Fitting a nanobody to a halobacterial acetyltransferase

How does a binder hold a surface where acidic side chains lie among small residues, exposed backbone and a few leucines? It must cover the nonpolar patches while giving the charges and peptide groups partners to replace the water they lose. That is the problem posed by this site on a GNAT family N-acetyltransferase from Halobacteria.

The target sequence: MTGGAGRRIEVREAAGNDALDVRRVLDGALLEVPEELDERIRAGEVLVSTDDGAVTGALVLDGSRVEAVAVRPRRRGNGIGSELVAAAAERVDGPLAADFRPDVRPFYESLGFEVEEAENDGNGGTEGVDHLRGRLHQGLD

The starting nanobody: QVQLVESGGGLVQAGGSLRLSCAASGSIANAFRMGWYRQAPGKQRELVAAIFRNGKTYYADSVKGRFTLSRDNAKNTVYLQMNSLKPEDTAVYYCNVIDGNSYWGQGTQVTVSS

The two are predicted to dock like this:
Amino acid sequence: MTGGAGRRIEVREAAGNDALDVRRVLDGALLEVPEELDERIRAGEVLVSTDDGAVTGALVLDGSRVEAVAVRPRRRGNGIGSELVAAAAERVDGPLAADFRPDVRPFYESLGFEVEEAENDGNGGTEGVDHLRGRLHQGLD
Amino acid sequence: QVQLVESGGGLVQAGGSLRLSCAASGSIANAFRMGWYRQAPGKQRELVAAIFRNGKTYYADSVKGRFTLSRDNAKNTVYLQMNSLKPEDTAVYYCNVIDGNSYWGQGTQVTVSS
């Protein structure tokens, strides 16, 4: 179903009354909810995606780092994660960064992140393999 | 509002090729992401291929090396060249453009017979 009316995804900054829904979305994705979520919301560091007013996804920014991004499971496959990342990219002047477990690497790659460790697994040090680092370069700026 | 119109779907034997086109009613030159999703019966819709504003591309593992995504900004059109098609590629294919809003085509059926 496409078109202008009806089921429409919008991305905006979270407001105070979104806090419970943001917690639910992050919790449903098995992500840690930031301790001071209300303060993060007041600081404009949390984005939500909505469909007809209902929260469908959330993204938490820490500077240029995407600390968390999640989409409700039944809403996946609809481009919502990419809409959240696109909005985050507009708020940051340089590359976006993210740290994530290897098992969700395809999700972050589908959002446009490039994993940095592919060439440097043995680059001079012992690095934990529990997390990957990805960057999304904005290119045209 | 940008409207997207897909074409090029159809029935093809395994090993064959199809080229999907997605014509946009407005400029897509600055879109954050353009790409193709597919949905097979009983499955969740999945991203197949995408091209981002910075020029980088994404391909699902199941299609790498067989599918190629391209765009022609002068024609506001995104293409998906699908080679070496398999029955598992059978699905409805949807064009998607993200540029502050998300726009979707109505879908085009691709059926790969064995």

Numbering runs sequentially along each chain and follows no antibody scheme. All structures and outcomes here are model predictions, untested by experiment. Each mutant is made from, and compared with, the template, meaning the best design so far. Substitutions are always in the binder.

The binder's Tyr58, in CDR2, rests against the target's Glu109 and Ser110. What is the expected effect of Y58L on binding?

Result: It is expected to diminish binding greatly. The mutant finds no reliable placement on the target, perhaps because leucine cannot replace a broad, flat ring against this helix.

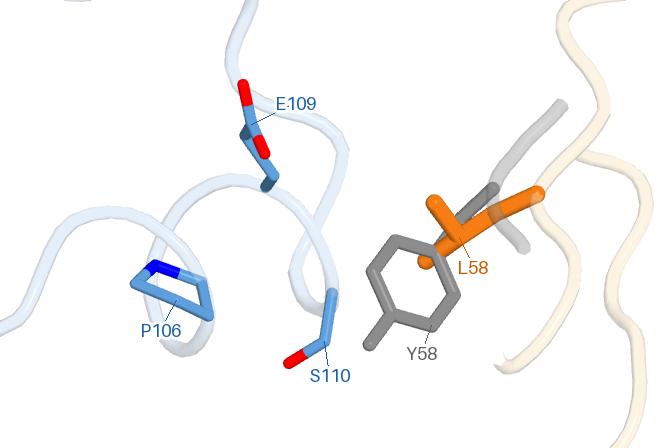
Y58L beside target Pro106, Glu109 and Ser110, with the old side chain gray, the new one orange and target residues blue. Only one of the repeated predictions is pictured each time, with dashes for its possible hydrogen bonds; some don't hold up in repeat predictions, and the text doesn't count them.

Lys56 in CDR2 forms a salt bridge with the target's Glu114. In CDR3, Asn101 has no steady partner, and Ser102 hydrogen-bonds to the target's Glu83. Would K56R/N101T/S102G be a step backward?

Result: No, a predicted step forward, and this mutant becomes the template. Arg56 keeps the salt bridge, Thr101 grazes target Ile9 and Glu83, and Gly102 bonds to Glu83 through its backbone. Arginine's broader charged group may suit the glutamate, but no single substitution can be credited.

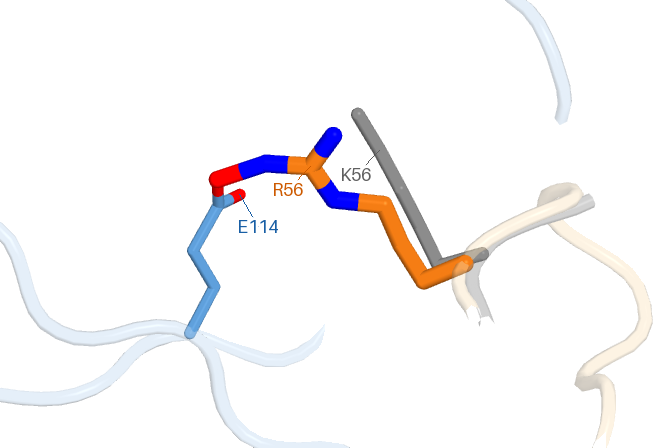
K56R beside target Glu114.

Phe52 in CDR2 lies against the target's Leu111 and Gly112. True or false: F52I would cost the binder some binding.

Result: False; it is predicted to gain, and Ile52 is carried forward. Isoleucine keeps those contacts and adds target Ser110. The binder's Arg33 gains hydrogen bonds to the side chain and backbone of Ser110, and its Asn54 to the backbone of Gly112. Binder Phe32 loses target Val85, and framework Tyr37 loses target Gly77 and Gly79. The smaller side chain may let its polar neighbors settle closer to the helix end.

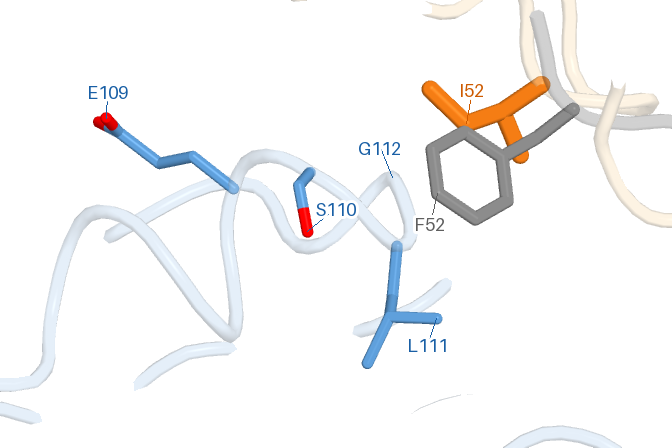
F52I beside target Glu109, Ser110, Leu111 and Gly112.

Ile52 now covers target Ser110 through Gly112, Tyr58 meets target Pro106, Glu109 and Ser110, and Gly102 bonds to target Glu83. In which direction does I52L/Y58F/G102D push binding?

Result: Steeply downward, by prediction. Phe58 keeps the ring's contacts, but Leu52 reaches only Leu111, and Asp102 puts a negative charge beside Glu83. The binder's Arg33 and Asn54 lose hydrogen bonds to the target backbone. Charge repulsion and a poorer fit at position 52 are both plausible causes, and the missing hydroxyl at 58 cannot be judged separately.

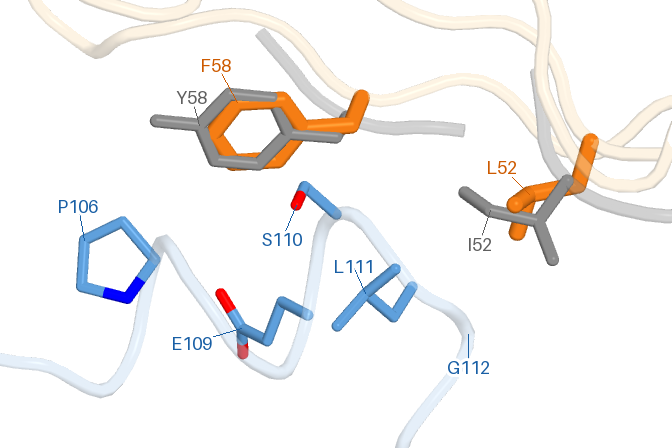
I52L and Y58F beside target Pro106 and Glu109 through Gly112.

Arg33 in CDR1 hydrogen-bonds to target Ser82 and Ser110, Ile52 sits on Ser110 through Gly112, and Thr101 brushes target Ile9 and Glu83. Any binding penalty from R33M/I52F/T101Q?

Result: None to speak of is predicted, and no bonus either, so the template stays. Met33 has no steady partner and Phe52 gives up Ser110, while Gln101 hydrogen-bonds to target Arg8. The binder's Phe32 and Tyr37 regain target Val85 and Gly77. Such gains may offset the losses, which suggests that Arg33 is dispensable in this combination.

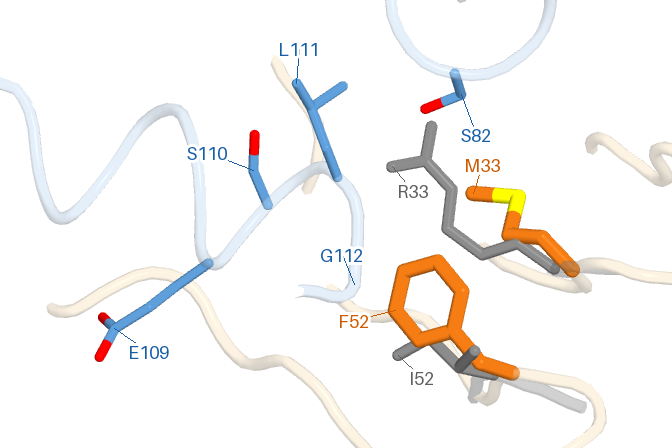
R33M and I52F beside target Ser82 and Glu109 through Gly112.

Ile98 in CDR3 leans on the target's Ser82. What should I98L do to binding?

Result: It is expected to weaken binding sharply. Leu98 touches target Glu83 and Ala86 as well as Ser82, but the binder shifts position. Moving the side chain's branch outward may disturb the seating, so a longer list of neighbors need not mean a better fit.

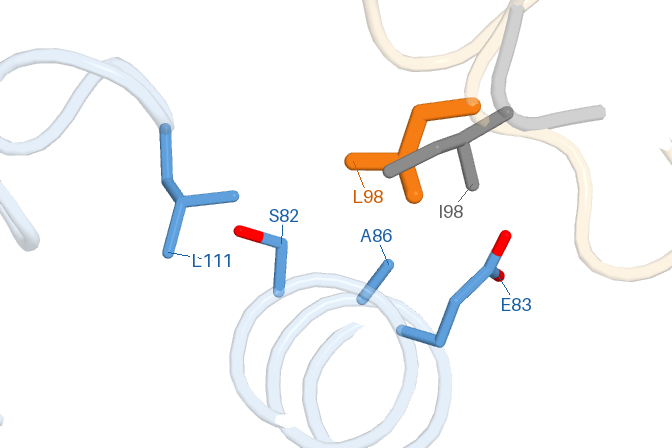
I98L beside target Ser82, Glu83, Ala86 and Leu111.

Phe32 in CDR1 spans the target's Ala86, Leu111 and Leu136. Would F32L set this binder back?

Result: Yes, predicted binding worsens greatly. Leu32 retains only Ala86. The binder's Arg53 also loses its salt bridge to target Glu90, and Asn54 its bonds to the backbone of target Gly112 and His137. Leucine seems too small to bridge this nonpolar patch, and CDR2 appears to loosen with it.

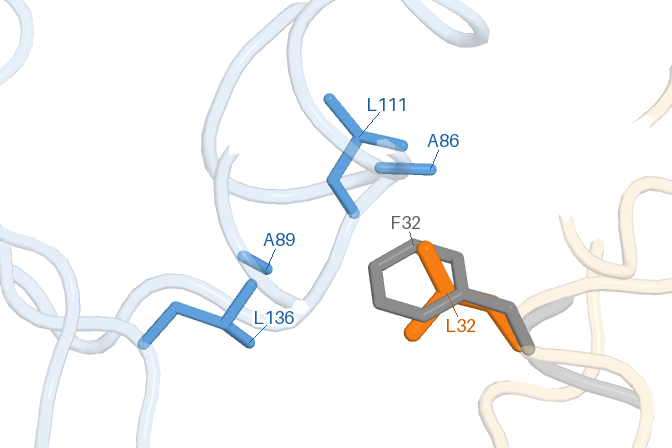
F32L beside target Ala86, Ala89, Leu111 and Leu136.

Ile52 contacts target Ser110 through Gly112, Arg56 lies along target Gly112 and Glu114, and Thr101 skims target Ile9 and Glu83. True or false: I52K/R56M/T101N would cost some binding.

Result: True; the predicted loss is large, and no dependable binding arrangement emerges. Lysine may bury a charge against Leu111, while methionine removes the positive charge near Glu114. Their shares cannot be separated.

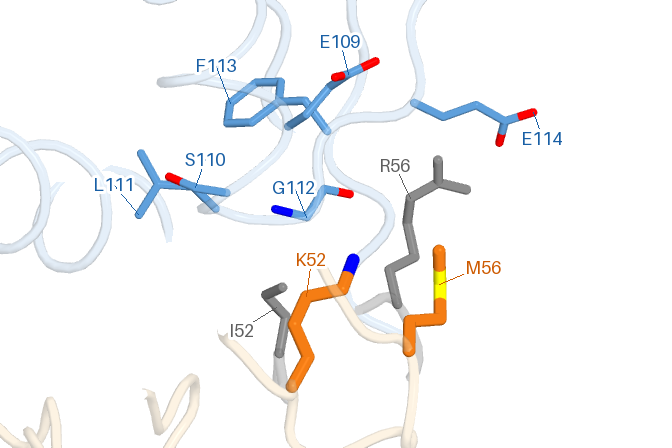
I52K and R56M laid onto the template's pose, beside target Glu109 through Glu114.

Ile52 and Arg56 together cover target Ser110 through Gly112 and Glu114, while the backbone of Gly102 engages target Glu83. Which way does I52F/R56K/G102S move binding?

Result: Downward, in the prediction. These substitutions restore starting residues. Lys56 forms a salt bridge with Glu114 and Ser102 touches Glu83, but Phe52 misses Ser110. The binder's Arg33 loses its bonds to Ser110, and Asn54 its bond to Gly112. Framework contacts return through Tyr37 and Gln44, apparently without making up the difference.

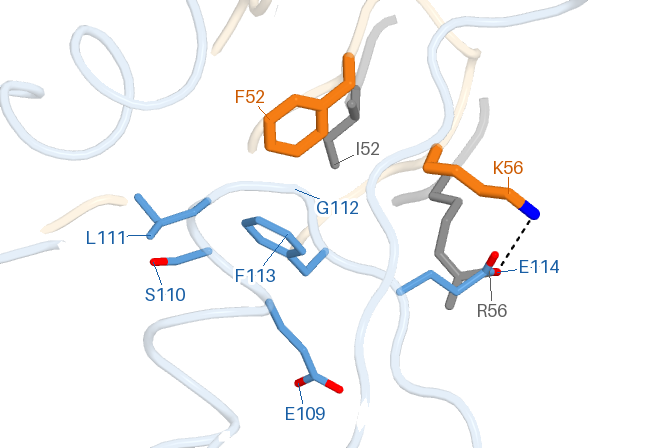
I52F and R56K beside target Glu109 through Glu114.

Ile52 meets target Ser110 through Gly112, Thr101 lightly touches target Ile9 and Glu83, and Gly102 bonds to Glu83. Is there a binding penalty from I52F/T101Q/G102S?

Result: Yes, a penalty is predicted. Phe52 again misses Ser110, Gln101 only grazes target Arg7, and Ser102 touches Glu83 without the backbone bond. The binder's Arg33 lets go of Ser110, and Arg53 of target Glu90. Arg56 is still present, so it cannot by itself preserve the template's advantage.

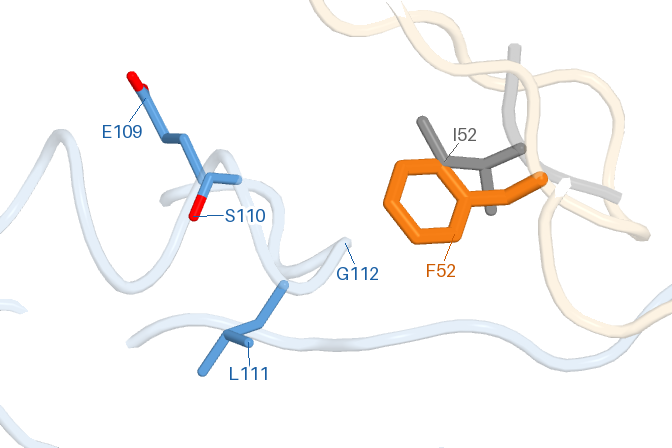
I52F beside target Glu109 through Gly112.

Tyr58 lies across the target's Pro106, Glu109 and Ser110. What effect is expected from Y58R?

Result: Binding is expected to fall sharply, and the model cannot place the mutant with confidence. A positive charge near Glu109 looks attractive, but both arginine and leucine fare badly here, suggesting that the ring's shape matters more.

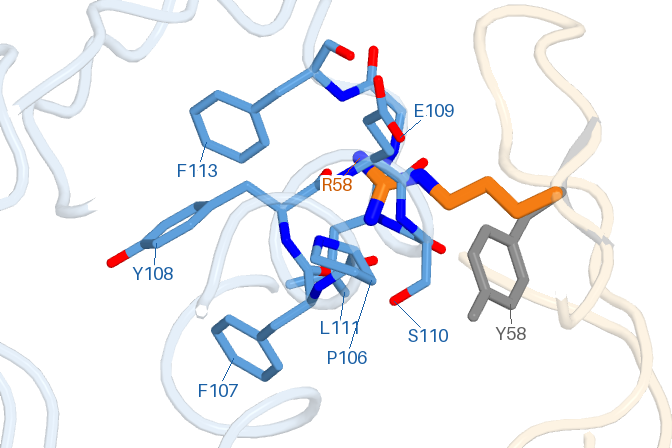
Y58R laid onto the template's pose, beside target Pro106 through Phe113.

Phe32 fills the space among target Ala86, Leu111 and Leu136. Would F32S be a step backward?

Result: Yes, a long step back in predicted binding, with no reliable pose. Small, polar serine presumably leaves the patch uncovered, consistent with the loss seen for leucine.

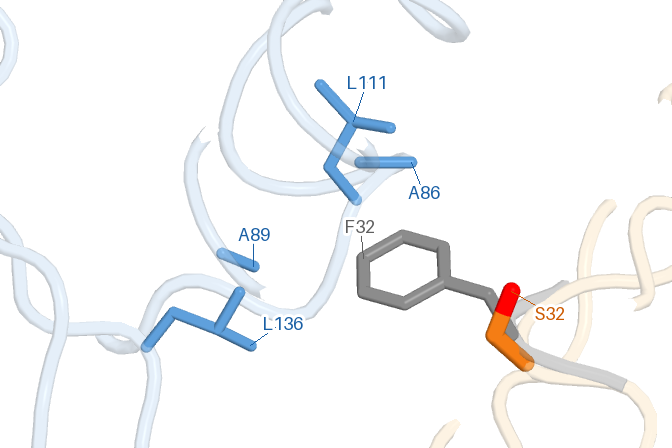
F32S laid onto the template's pose, beside target Ala86, Ala89, Leu111 and Leu136.

Phe32 contacts target Ala86, Leu111 and Leu136, Tyr58 contacts target Pro106, Glu109 and Ser110, and Gly102 bonds to target Glu83. True or false: F32L/Y58R/G102A would give up some binding.

Result: True; much predicted binding is lost, and the mutant has no convincing placement. F32L and Y58R are each very damaging alone, so this says little about Ala102.

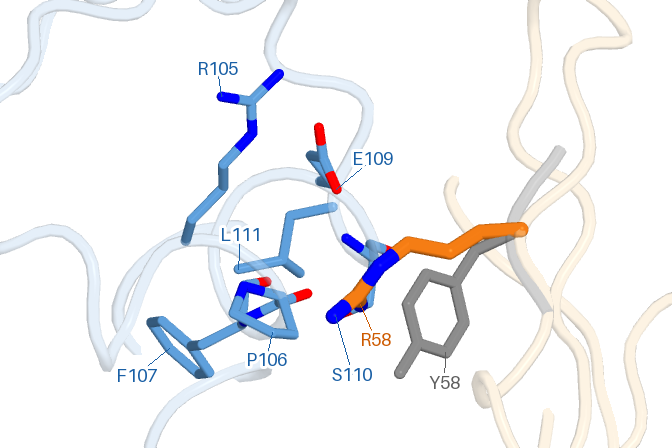
Y58R laid onto the template's pose, beside target Arg105 through Phe107 and Glu109 through Leu111.

Arg53 in CDR2 forms a salt bridge with the target's Glu90. In which direction does R53D push binding?

Result: Downward, by prediction, though less steeply than the substitutions for Phe32. Asp53 merely brushes target Gly139 and Leu140. Reversing the charge removes the salt bridge, the likely source of the loss.

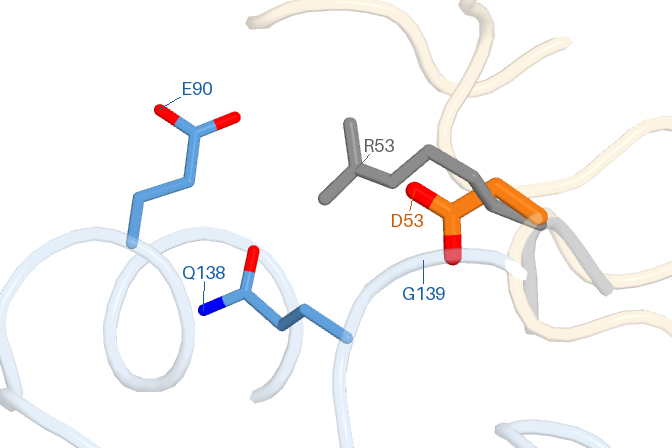
R53D beside target Glu90, Gln138 and Gly139.

Gly102 reaches the target's Glu83 through a backbone hydrogen bond. Any binding penalty from G102L?

Result: None is predicted, nor any real bonus, and the template stays. Leu102 keeps the backbone bond and adds contact with target Gly79. The binder's Gln1 bonds to target Arg8, Thr101 bonds to the backbone of target Ile9, and Ile98 touches Glu83. The position evidently has room for bulk, but the contacts do not explain why these additions bring no gain.

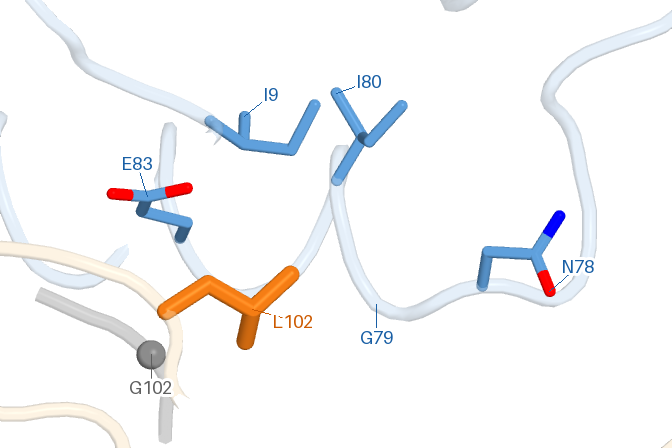
G102L beside target Ile9, Asn78, Gly79, Ile80 and Glu83.

The best design overall carries F52I/K56R/N101T/S102G. Its predicted binding is far better than that of the starting nanobody, and its interface is modelled with confidence.

The final sequence: QVQLVESGGGLVQAGGSLRLSCAASGSIANAFRMGWYRQAPGKQRELVAAIIRNGRTYYADSVKGRFTLSRDNAKNTVYLQMNSLKPEDTAVYYCNVIDGTGYWGQGTQVTVSS

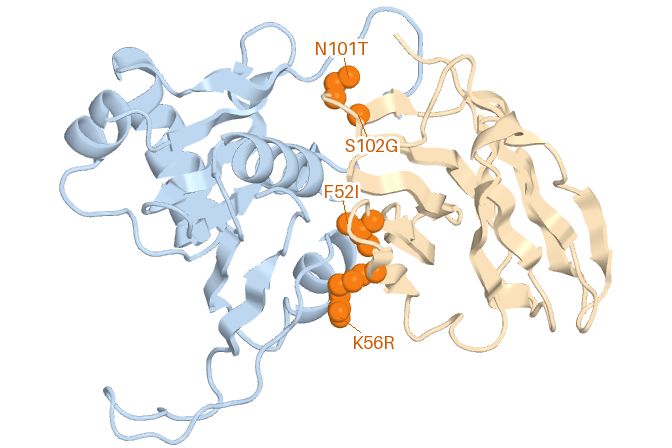
The final complex, with the target pale blue, the binder pale orange and side chains that differ from the start as orange spheres.

What does this target want from a binder? The predictions favor aromatic rings at two positions: Phe32 over the target's Ala86, Leu111 and Leu136, and Tyr58 against its Pro106, Glu109 and Ser110. They favor isoleucine at 52, beside target Ser110 through Gly112, and at 98, on target Ser82, where even leucine is a poor replacement.

Around this core, they favor a positive charge at 53 for target Glu90 and probably at 56 for target Glu114. The binder's Asn54 and Arg33 supply hydrogen bonds, although Arg33 can be replaced in at least one combination. Position 101 seems permissive, and 102 accepts glycine or leucine, both keeping the backbone bond to target Glu83. The predictions argue against giving up either ring, against an acid at 53 and, less certainly because those substitutions came with others, against an acid at 102 or a charge at 52.